The target is a SpoVT-AbrB domain-containing protein from Methanosarcinaceae, possibly just one domain of it, and the binder is an antibody Fv.

Target sequence: MIRTKNGFIIDPEIESYIMENKKDFRVCTTCGGPVIVPTELKPAKPSDIKIEIGDNVLYVSKIQARYLRRFDKFMLEQYRNSPLCSIG

Starting Fv: VH: EVQLVESGGGLIQPGGSLRLSCSASEFTSERYNETWVRQAPGKGLEWVSIILEDGITSYADSVKGRFSISRDDSRNTLYLQMNSLRAEDTAVYYCAREEFDLDSTDSDGYRVIWGQGTMVTVSS VL: QSALTQPPSASGSPGQSVTISCTGTRSDLGDDDEVSWYQQHPGKAPKLIISENNKRPSGVPARFSGSKSGNRASLTVSGLQTEDEADYYCSSFNINSISWVFGTGTKVTVL

A model of the two together, with the target as the first chain:
């Protein structure tokens, strides 16, 4: 697990995924748990916390950062086993 | 309406141990953190410990190394294990639950639910 | 342990406004840290009345308002009513250290 400057703990697979896709992502909340989606699907807000990963950014809302500090590989779409309830 | 009920308080000698429990009346579909806050008689609120939705824990410096927060999701119960108790730990201990709306990133879905507290007295 | 600084007391007559300050160090209340306010009546648990500096949770009267600038936050109770007589606490959550701090508390008296 990788520890960021702003106190997040991130699975190296998430880091690799973002760097390989070469685009920005945002954390979303679903019934099946948190998921990382491209900012094209879920745009970042100006108030979001920025986690720098290579030349790209993973965005987390200030509210999400209150309850979610550990990002595991199951936040990646390829590991999801159930339908998303909502992307919010 | 979710209700929180603390238990396990009482009178204990310095150096002793107690385990506080906080039972929630129902499960929630929201994301939530759980927190212990204490209030010494006639004094203000003091944060003690928090356990986040993802299981990350944090402690106030005054209790670090002596207190341990944990959660049993199957019983919908929060715990605070208090070891090496001191007179200054005498207080009403509240549990609190922060709930975060699944579909919101702002305060209109944010709420905090408090228990009524349990008294811990550490006699010197 | 650190605490946010509040005046120990404030008072007003019914219908007047009372403003309570809340000041922290940069480490306790930085630019990205958000302030919440709690109301506590005697013998009762605290109740959240402001979150995210200035947001009112559902069911909190509009006469309660909050603001924050730098390491200083304020709670204003306008149109003061008898039931507003209570203790008020600010609090801050530090996102980077995952730590919480409460203010020293302010007793509001309705004259």
């Amino acid at each position: 697990m990788i520890r960021t400057k702003n106190g997040f703990i991130i699975d190296p697979e998430i880091e690799s995924y973002i760097m390989e896709n070469k685009k920005d992502f945002r954390v979303c909340t679903t019934c099946g748990g948190p998921v990382i989606v491209p900012t094209e699907l879920k745009p970042a807000k100006p108030s979001d916390i920025k986690i720098e990963i290579g030349d790209n950014v993973l965005y987390v809302s200030k509210i999400q950062a209150r309850y979610l500090r550990r990002f595991d590989k199951f936040m990646l779409e390829q590991y999801r086993n159930s339908p998303l309830c909502s992307i919010g | 309406e979710v209700q929180l009920v603390e238990s396990g308080g009482g009178l204990i000698q310095p150096g002793g141990s107690l385990r506080l429990s906080c039972s929630a009346s129902e499960f929630t579909s929201e994301r939530y953190n759980e927190t212990w806050v204490r209030q010494a008689p006639g004094k203000g609120l003091e944060w003690v410990s928090i356990i986040l939705e993802d299981g990350i824990t944090s402690y106030a410096d005054s209790v670090k190394g002596r207190f341990s927060i944990s959660r049993d999701d199957s019983r919908n119960t929060l715990y605070l294990q208090m070891n090496s108790l001191r007179a200054e730990d005498t207080a009403v201990y509240y549990c609190a639950r922060e709930e975060f709306d699944l579909d919101s990133t702002d305060s209109d879905g944010y709420r905090v639910i408090w228990g009524q507290g349990t008294m811990v007295t550490v006699s010197s | 342990q650190s605490a946010l600084t509040q005046p120990p007391s404030a008072s007003g007559s019914p219908g007047q406004s009372v403003t309570i300050s809340c000041t922290g160090t940069r480490s306790d209340l930085g630019d990205d840290d958000e302030v919440s306010w709690y109301q506590q009546h005697p013998g009762k648990a605290p109740k959240l009345i402001i979150s995210e500096n200035n947001k009112r949770p559902s069911g909190v009267p509009a006469r309660f308002s909050g603001s924050k600038s730098g390491n200083r936050a304020s709670l204003t109770v306008s149109g003061l009513q008898t039931e507003d007589e209570a203790d008020y606490y600010c609090s801050s959550f530090n996102i980077n250290s995952i730590s919480w701090v409460f203010g020293t508390g302010t007793k509001v008296t309705v004259l």

The site centres on a short target helix, Lys62 to Tyr67, and the loop after it, Leu68 to Arg70, with Thr29 and Ile49 on the flanks. Numbering is sequential along each chain rather than by an antibody scheme, and residues without a heavy-chain or light-chain label belong to the target. All structures and outcomes here are computer predictions, not measurements. Each mutant is compared with the parent, the best design up to that point.

## Mutant 1: heavy-chain Leu52Gln + Tyr110Asn

Heavy-chain Leu52, in CDR-H2, rests against Arg69, while heavy-chain Tyr110, in CDR-H3, grazes Arg66. With both replaced, predicted binding is much weaker, and the parent stays. The model cannot place the mutant reliably. Both substitutions give up nonpolar surface, but their effects cannot be separated.

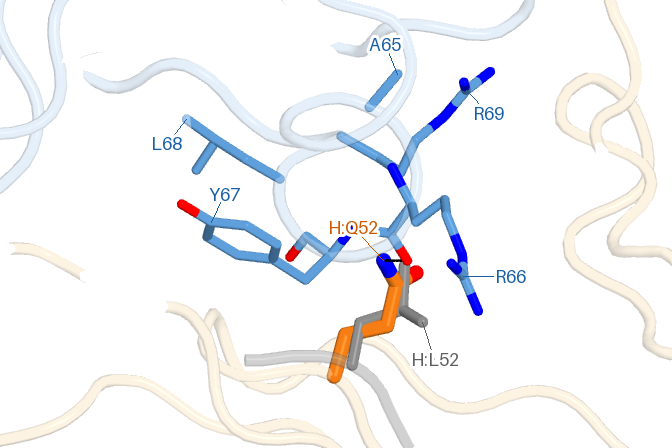
Heavy-chain Leu52Gln beside target residues Ala65 to Arg69, with the old side chain gray, the new one orange and the target blue. Here and below, any dashes link polar atoms that lie close in one sampled model; the text follows the consensus of the predictions, so the two can differ.

## Mutant 2: heavy-chain Glu98Ile + light-chain Phe93Tyr

Both original residues meet Arg66, heavy-chain Glu98 through a salt bridge and light-chain Phe93 through packing. Predicted binding is essentially unchanged, so neither substitution is kept. The tyrosine still packs there, the isoleucine hardly reaches it, and heavy-chain Asp108 picks up Ser61 and Ile63. The salt bridge may be dispensable, or other changes may offset its loss.

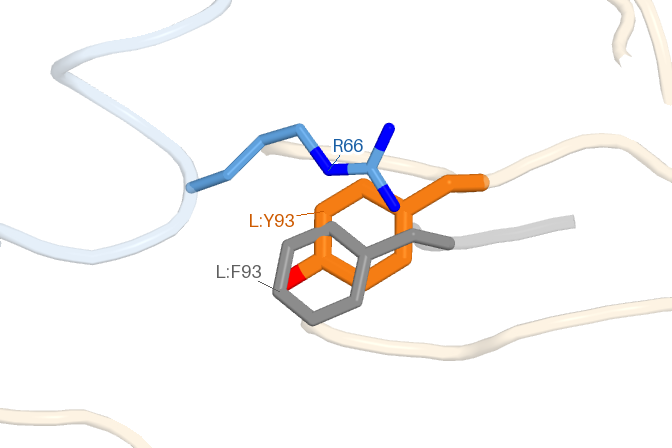
Light-chain Phe93Tyr with target Arg66.

## Mutant 3: heavy-chain Ile56Tyr

This CDR-H2 isoleucine makes only glancing contact with Ile9, Arg69 and Arg70. Computed binding goes down with tyrosine, and the isoleucine stays. The ring packs against Ile9 and Arg69, and the new residue hydrogen-bonds to Arg3, although light-chain Asn96 loses Asn6. The contacts offer no clear reason for the decline.

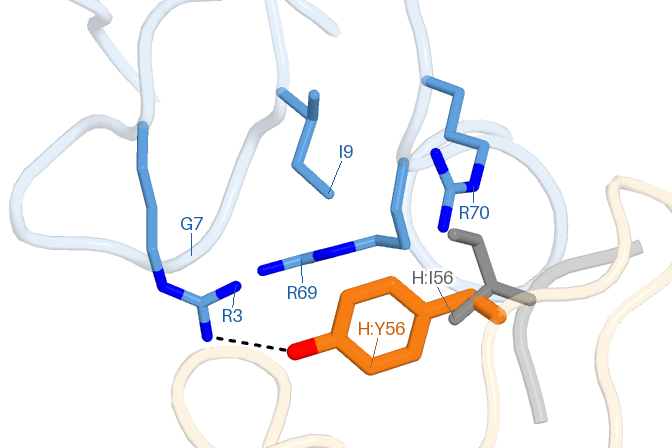
Heavy-chain Ile56Tyr among target Arg3, Ile9, Arg69 and Arg70.

## Mutant 4: light-chain Ile95Glu

In CDR-L3, light-chain Ile95 lies against Ile49 and hydrogen-bonds to Arg69 through its backbone. The mutant is predicted to bind worse and is set aside. No dependable pose emerges, but a carboxylate is probably a poor partner for hydrophobic Ile49, even with basic residues nearby.

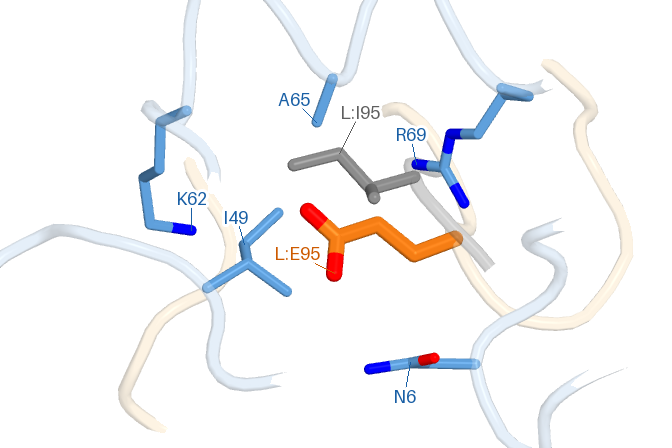
Light-chain Ile95Glu near target Ile49, Lys62, Ala65 and Arg69.

## Mutant 5: light-chain Asn96Tyr

The next residue along, light-chain Asn96, sits against Asn6. Predicted binding stays about level, leaving the parent in place. Tyrosine keeps that contact, and elsewhere heavy-chain Asp106 forms a salt bridge with Lys45 and heavy-chain Ile56 meets Arg69, to no net benefit.

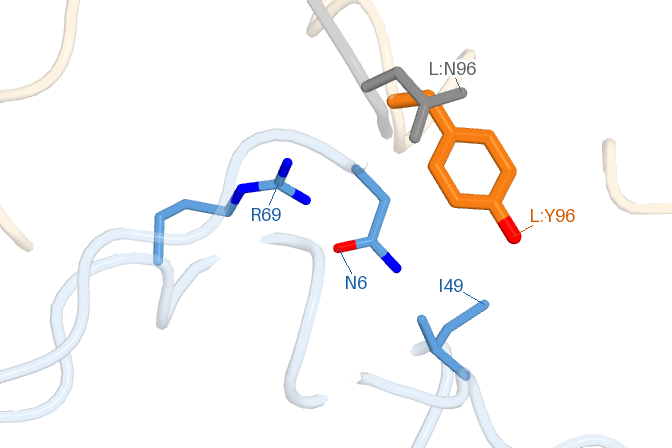
Light-chain Asn96Tyr with target Asn6, Ile49 and Arg69.

## Mutant 6: heavy-chain Glu53Tyr

Heavy-chain Glu53 leans on Tyr67 from CDR-H2. The modelled interface deteriorates, and glutamate is retained. The new ring touches both Tyr67 and Leu68, but heavy-chain Arg31 loses Tyr67 and heavy-chain Phe100 loses Arg66. Its bulk may unsettle the neighbouring loops on the helix.

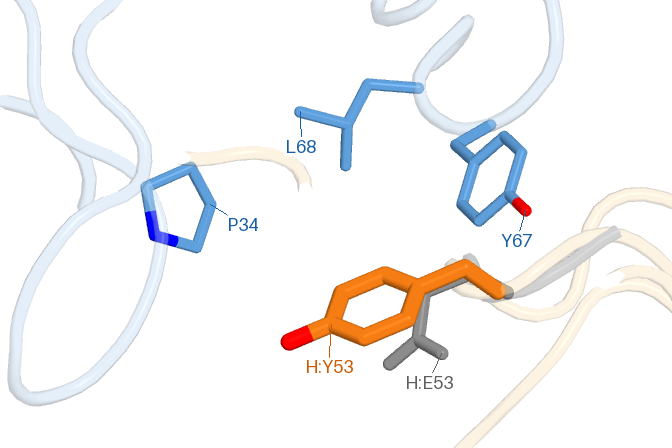
Heavy-chain Glu53Tyr beside target Pro34, Tyr67 and Leu68.

## Mutant 7: light-chain Ile95Phe

Here phenylalanine replaces the isoleucine that contacts Ile49 and, through its backbone, Arg69. Predicted binding is stronger, and this mutant becomes the parent. Both contacts survive, and the ring also reaches Lys62, Ala65 and Arg66. It seems to fill a hollow between Ile49 and the helix, whose largely aliphatic lining would also explain the poor fit of glutamate.

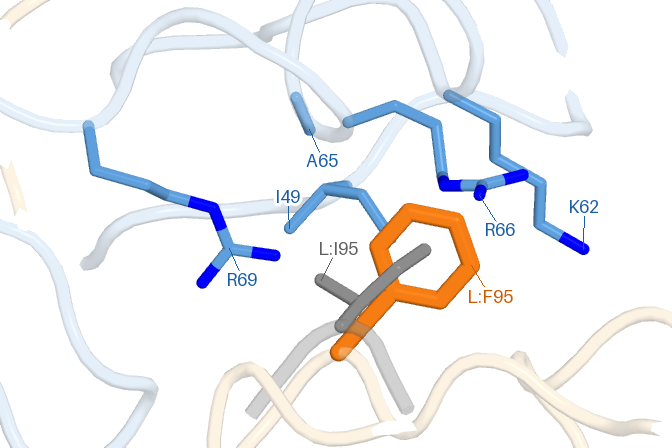
Light-chain Ile95Phe among target Ile49, Lys62, Ala65, Arg66 and Arg69.

## Mutant 8: light-chain Asn96Tyr

This substitution is now made next to light-chain Phe95, where the asparagine only brushes Asn6 and Gly7. Computed binding goes down sharply, and the parent stands. The pose moves, the tyrosine finds no stable partner, and contacts with Ile9, Ile49 and Ile63 are lost. Since tyrosine was tolerated beside isoleucine, two adjacent rings may be more than this loop can seat.

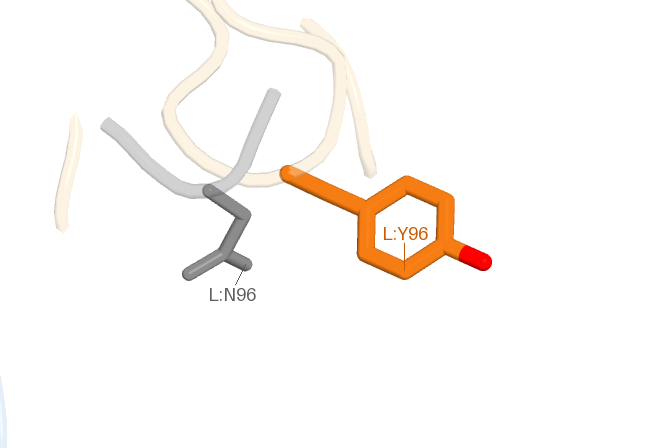
Light-chain Asn96Tyr, with the parent laid onto the mutant's pose and no target residue near enough to draw.

## Mutant 9: light-chain Asp31Pro

Light-chain Asp31, in CDR-L1, has only a marginal contact with Lys62. Proline leaves predicted binding about where it was and is not carried forward. It makes no persistent target contact, suggesting that this position contributes little.

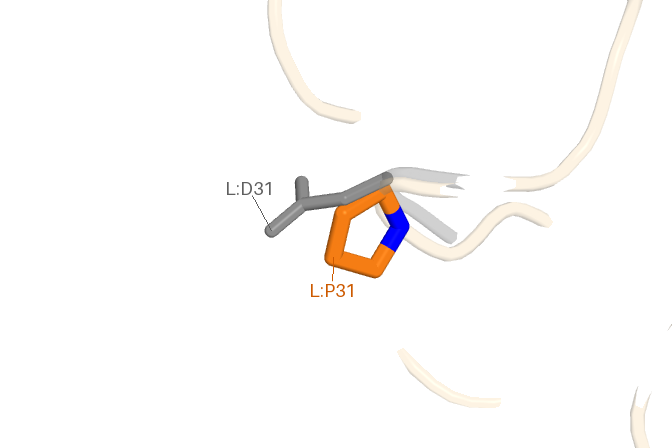
Light-chain Asp31Pro, with no target residue within drawing range.

## Mutant 10: light-chain Phe93Tyr + Asn96Tyr

In the parent, light-chain Phe93 packs against Arg66 and light-chain Asn96 skims Asn6 and Gly7. The double mutant is predicted to bind far worse and is dropped. The tyrosines contact Arg66 and Asn6 respectively, but light-chain Glu34 loses its salt bridge to Lys62, light-chain Asp32 leaves Ile49, and heavy-chain Leu102 leaves Tyr67. Light-chain Asn96Tyr alone was similarly costly on this parent, so it could account for the result.

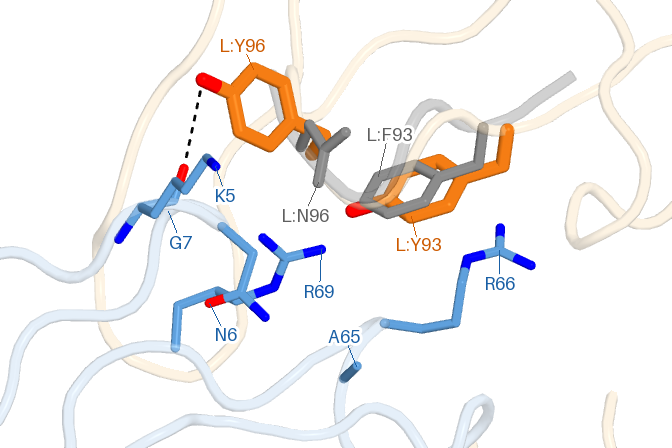
Light-chain Phe93Tyr + Asn96Tyr with target Asn6, Gly7, Arg66 and Arg69.

## Mutant 11: heavy-chain Glu98Asn

This CDR-H3 glutamate forms a salt bridge with Arg66. The modelled interface improves with asparagine, giving a new parent. The asparagine scarcely touches Arg66, but heavy-chain Tyr110 now packs against that arginine and hydrogen-bonds to it, and heavy-chain Glu53 makes a backbone-to-backbone hydrogen bond with Tyr67. The shorter, neutral residue may let its neighbours settle more favorably. As the earlier isoleucine mutant hinted, a charge here appears unnecessary.

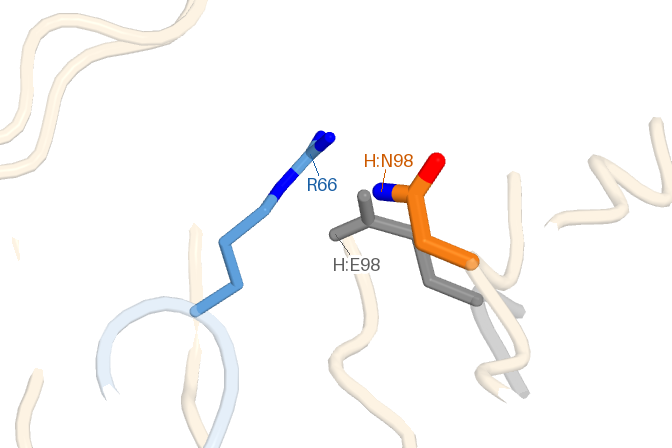
Heavy-chain Glu98Asn with target Arg66.

## Mutant 12: heavy-chain Arg31Leu

From CDR-H1, heavy-chain Arg31 packs against Tyr67. Predicted binding is reduced with leucine, so arginine stays. Leucine still touches Tyr67, now joined by heavy-chain Asn33 and Tyr110, but CDR-H3 gives up packing on Arg66 and Thr29, along with the hydrogen bond from heavy-chain Tyr110 to Arg66. The cost seems to be indirect, through rearrangement of that loop.

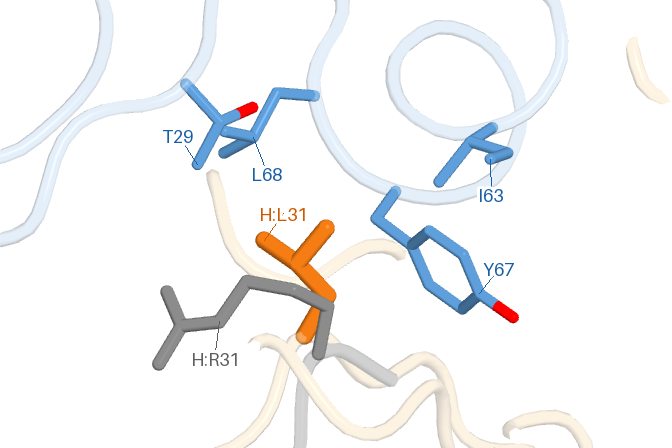
Heavy-chain Arg31Leu near target Thr29, Ile63, Tyr67 and Leu68.

## Mutant 13: heavy-chain Arg31Leu + light-chain Asn96Asp

The same arginine on Tyr67 is replaced together with the asparagine lying loosely against Lys5, Asn6 and Gly7. Computed binding goes down steeply, and neither substitution is kept. Leucine holds Tyr67, aspartate remains peripheral, and heavy-chain Phe100 again loses Arg66, while light-chain Glu34 gains a salt bridge to it. The drop exceeds that with leucine alone, implicating the aspartate, though the contacts do not show why.

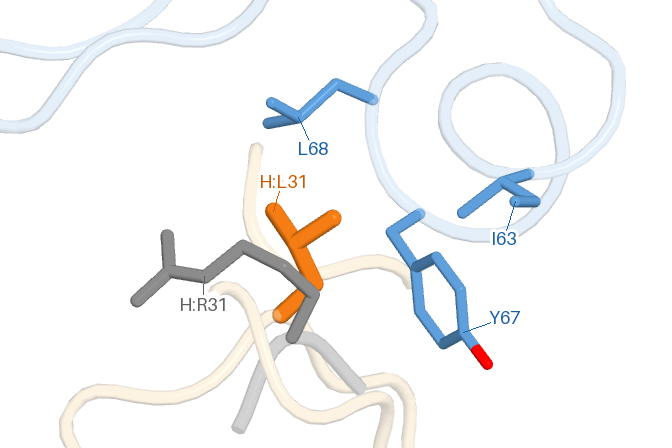
Heavy-chain Arg31Leu with target Ile63, Tyr67 and Leu68.

## Mutant 14: light-chain Glu34Arg

Light-chain Glu34 packs against Lys62 and forms a salt bridge with it. With the charge reversed, predicted binding is far weaker, and the parent is retained. The model finds no convincing pose. Repulsion is the likely cause, since an arginine would face Lys62 on an already basic surface.

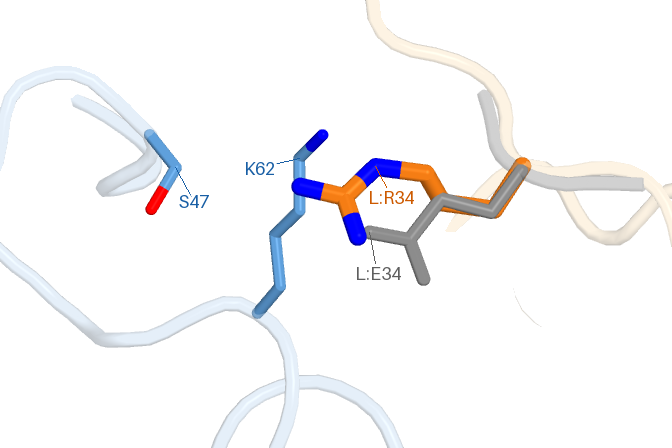
Light-chain Glu34Arg laid onto the parent's pose, with target Ser47 and Lys62.

## Mutant 15: heavy-chain Asp54Phe

Heavy-chain Asp54 hydrogen-bonds to the backbone of Arg69 and Arg70 and packs against Leu68 and Arg70. The modelled interface deteriorates, so aspartate stays. Phenylalanine preserves the packing but loses the hydrogen bonds, and heavy-chain Ile56 comes off Ile9. This stretch of target backbone probably needs a polar acceptor, which the ring cannot supply.

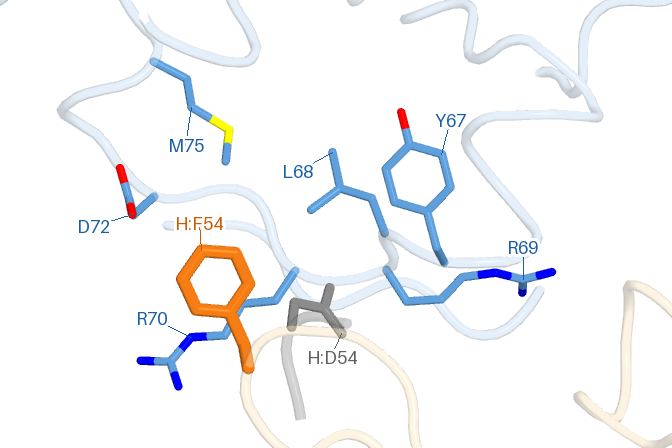
Heavy-chain Asp54Phe beside target Tyr67, Leu68, Arg69 and Arg70.

## Mutant 16: heavy-chain Phe100Arg + light-chain Phe95His

Heavy-chain Phe100 lies against Ile63 and Arg66. Light-chain Phe95 contacts Ile49, Lys62, Ala65 and Arg66, with a backbone hydrogen bond to Arg69. Predicted binding is improved, and both substitutions are kept.

In a shifted pose, the arginine hydrogen-bonds to Thr29 and Gln64 and packs against Tyr67. The histidine keeps the phenylalanine's contacts except Arg66 and adds another hydrogen bond to Arg69. Heavy-chain Thr105 reaches Cys28, while heavy-chain Arg31 loses Tyr67 and heavy-chain Tyr110 loses its hydrogen bond to Arg66. Combining packing with hydrogen bonding plausibly helps, but neither substitution can be credited alone.

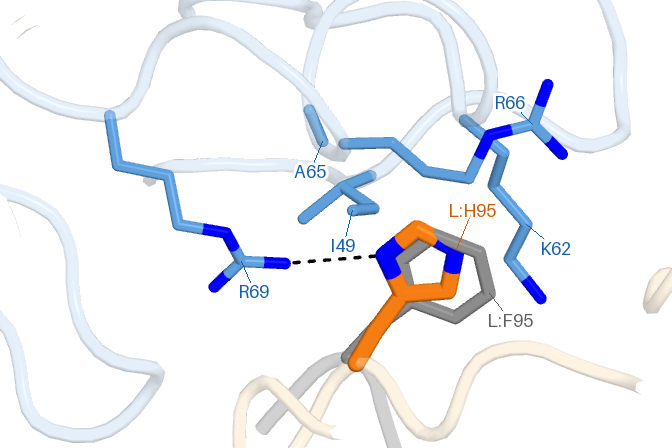
Light-chain Phe95His among target Ile49, Lys62, Ala65, Arg66 and Arg69.

## What the target wants

The best design carries heavy-chain Glu98Asn + Phe100Arg and light-chain Ile95His, the last reached by way of phenylalanine. It is predicted to bind far better than the starting Fv, with a confidently modelled interface.

Final Fv: VH: EVQLVESGGGLIQPGGSLRLSCSASEFTSERYNETWVRQAPGKGLEWVSIILEDGITSYADSVKGRFSISRDDSRNTLYLQMNSLRAEDTAVYYCARNERDLDSTDSDGYRVIWGQGTMVTVSS VL: QSALTQPPSASGSPGQSVTISCTGTRSDLGDDDEVSWYQQHPGKAPKLIISENNKRPSGVPARFSGSKSGNRASLTVSGLQTEDEADYYCSSFNHNSISWVFGTGTKVTVL

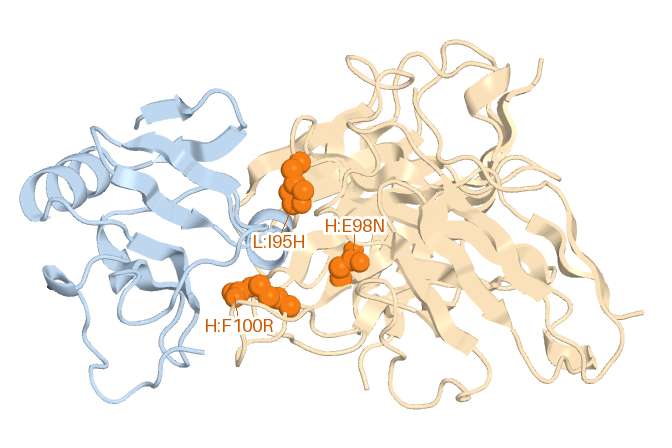
The final complex, with the target pale blue, the Fv pale orange and side chains that differ from the start as orange spheres.

The predictions favor a binder that surrounds the target from Lys62 to Arg70. Light-chain position 95 suits a ring packed against Ile49, Lys62 and Ala65, with its backbone bonded to Arg69. Heavy-chain position 54 suits an acceptor such as aspartate for the Arg69 and Arg70 backbone, supported by packing from heavy-chain Leu52, Glu53 and Ile56. In CDR-H3, the model prefers asparagine to glutamate at heavy-chain position 98, and arginine at heavy-chain position 100 reaches Thr29 and Gln64, though it was tested only together with light-chain His95.

Acidic residues meet the target's basic ones in the final model: light-chain Asp33 pairs with Lys62, heavy-chain Asp106 with Arg26, and heavy-chain Asp108 with Arg66, which light-chain Phe93 and Trp100 also pack against.

The predictions argue against positive charge at light-chain position 34, glutamate at light-chain position 95, leucine at heavy-chain position 31, and the aromatic residues tried at heavy-chain positions 53, 54 and 56. Heavy-chain Leu52 and Tyr110 are best not exchanged together for polar amides, and light-chain Asn96 is best left alone once a ring sits beside it.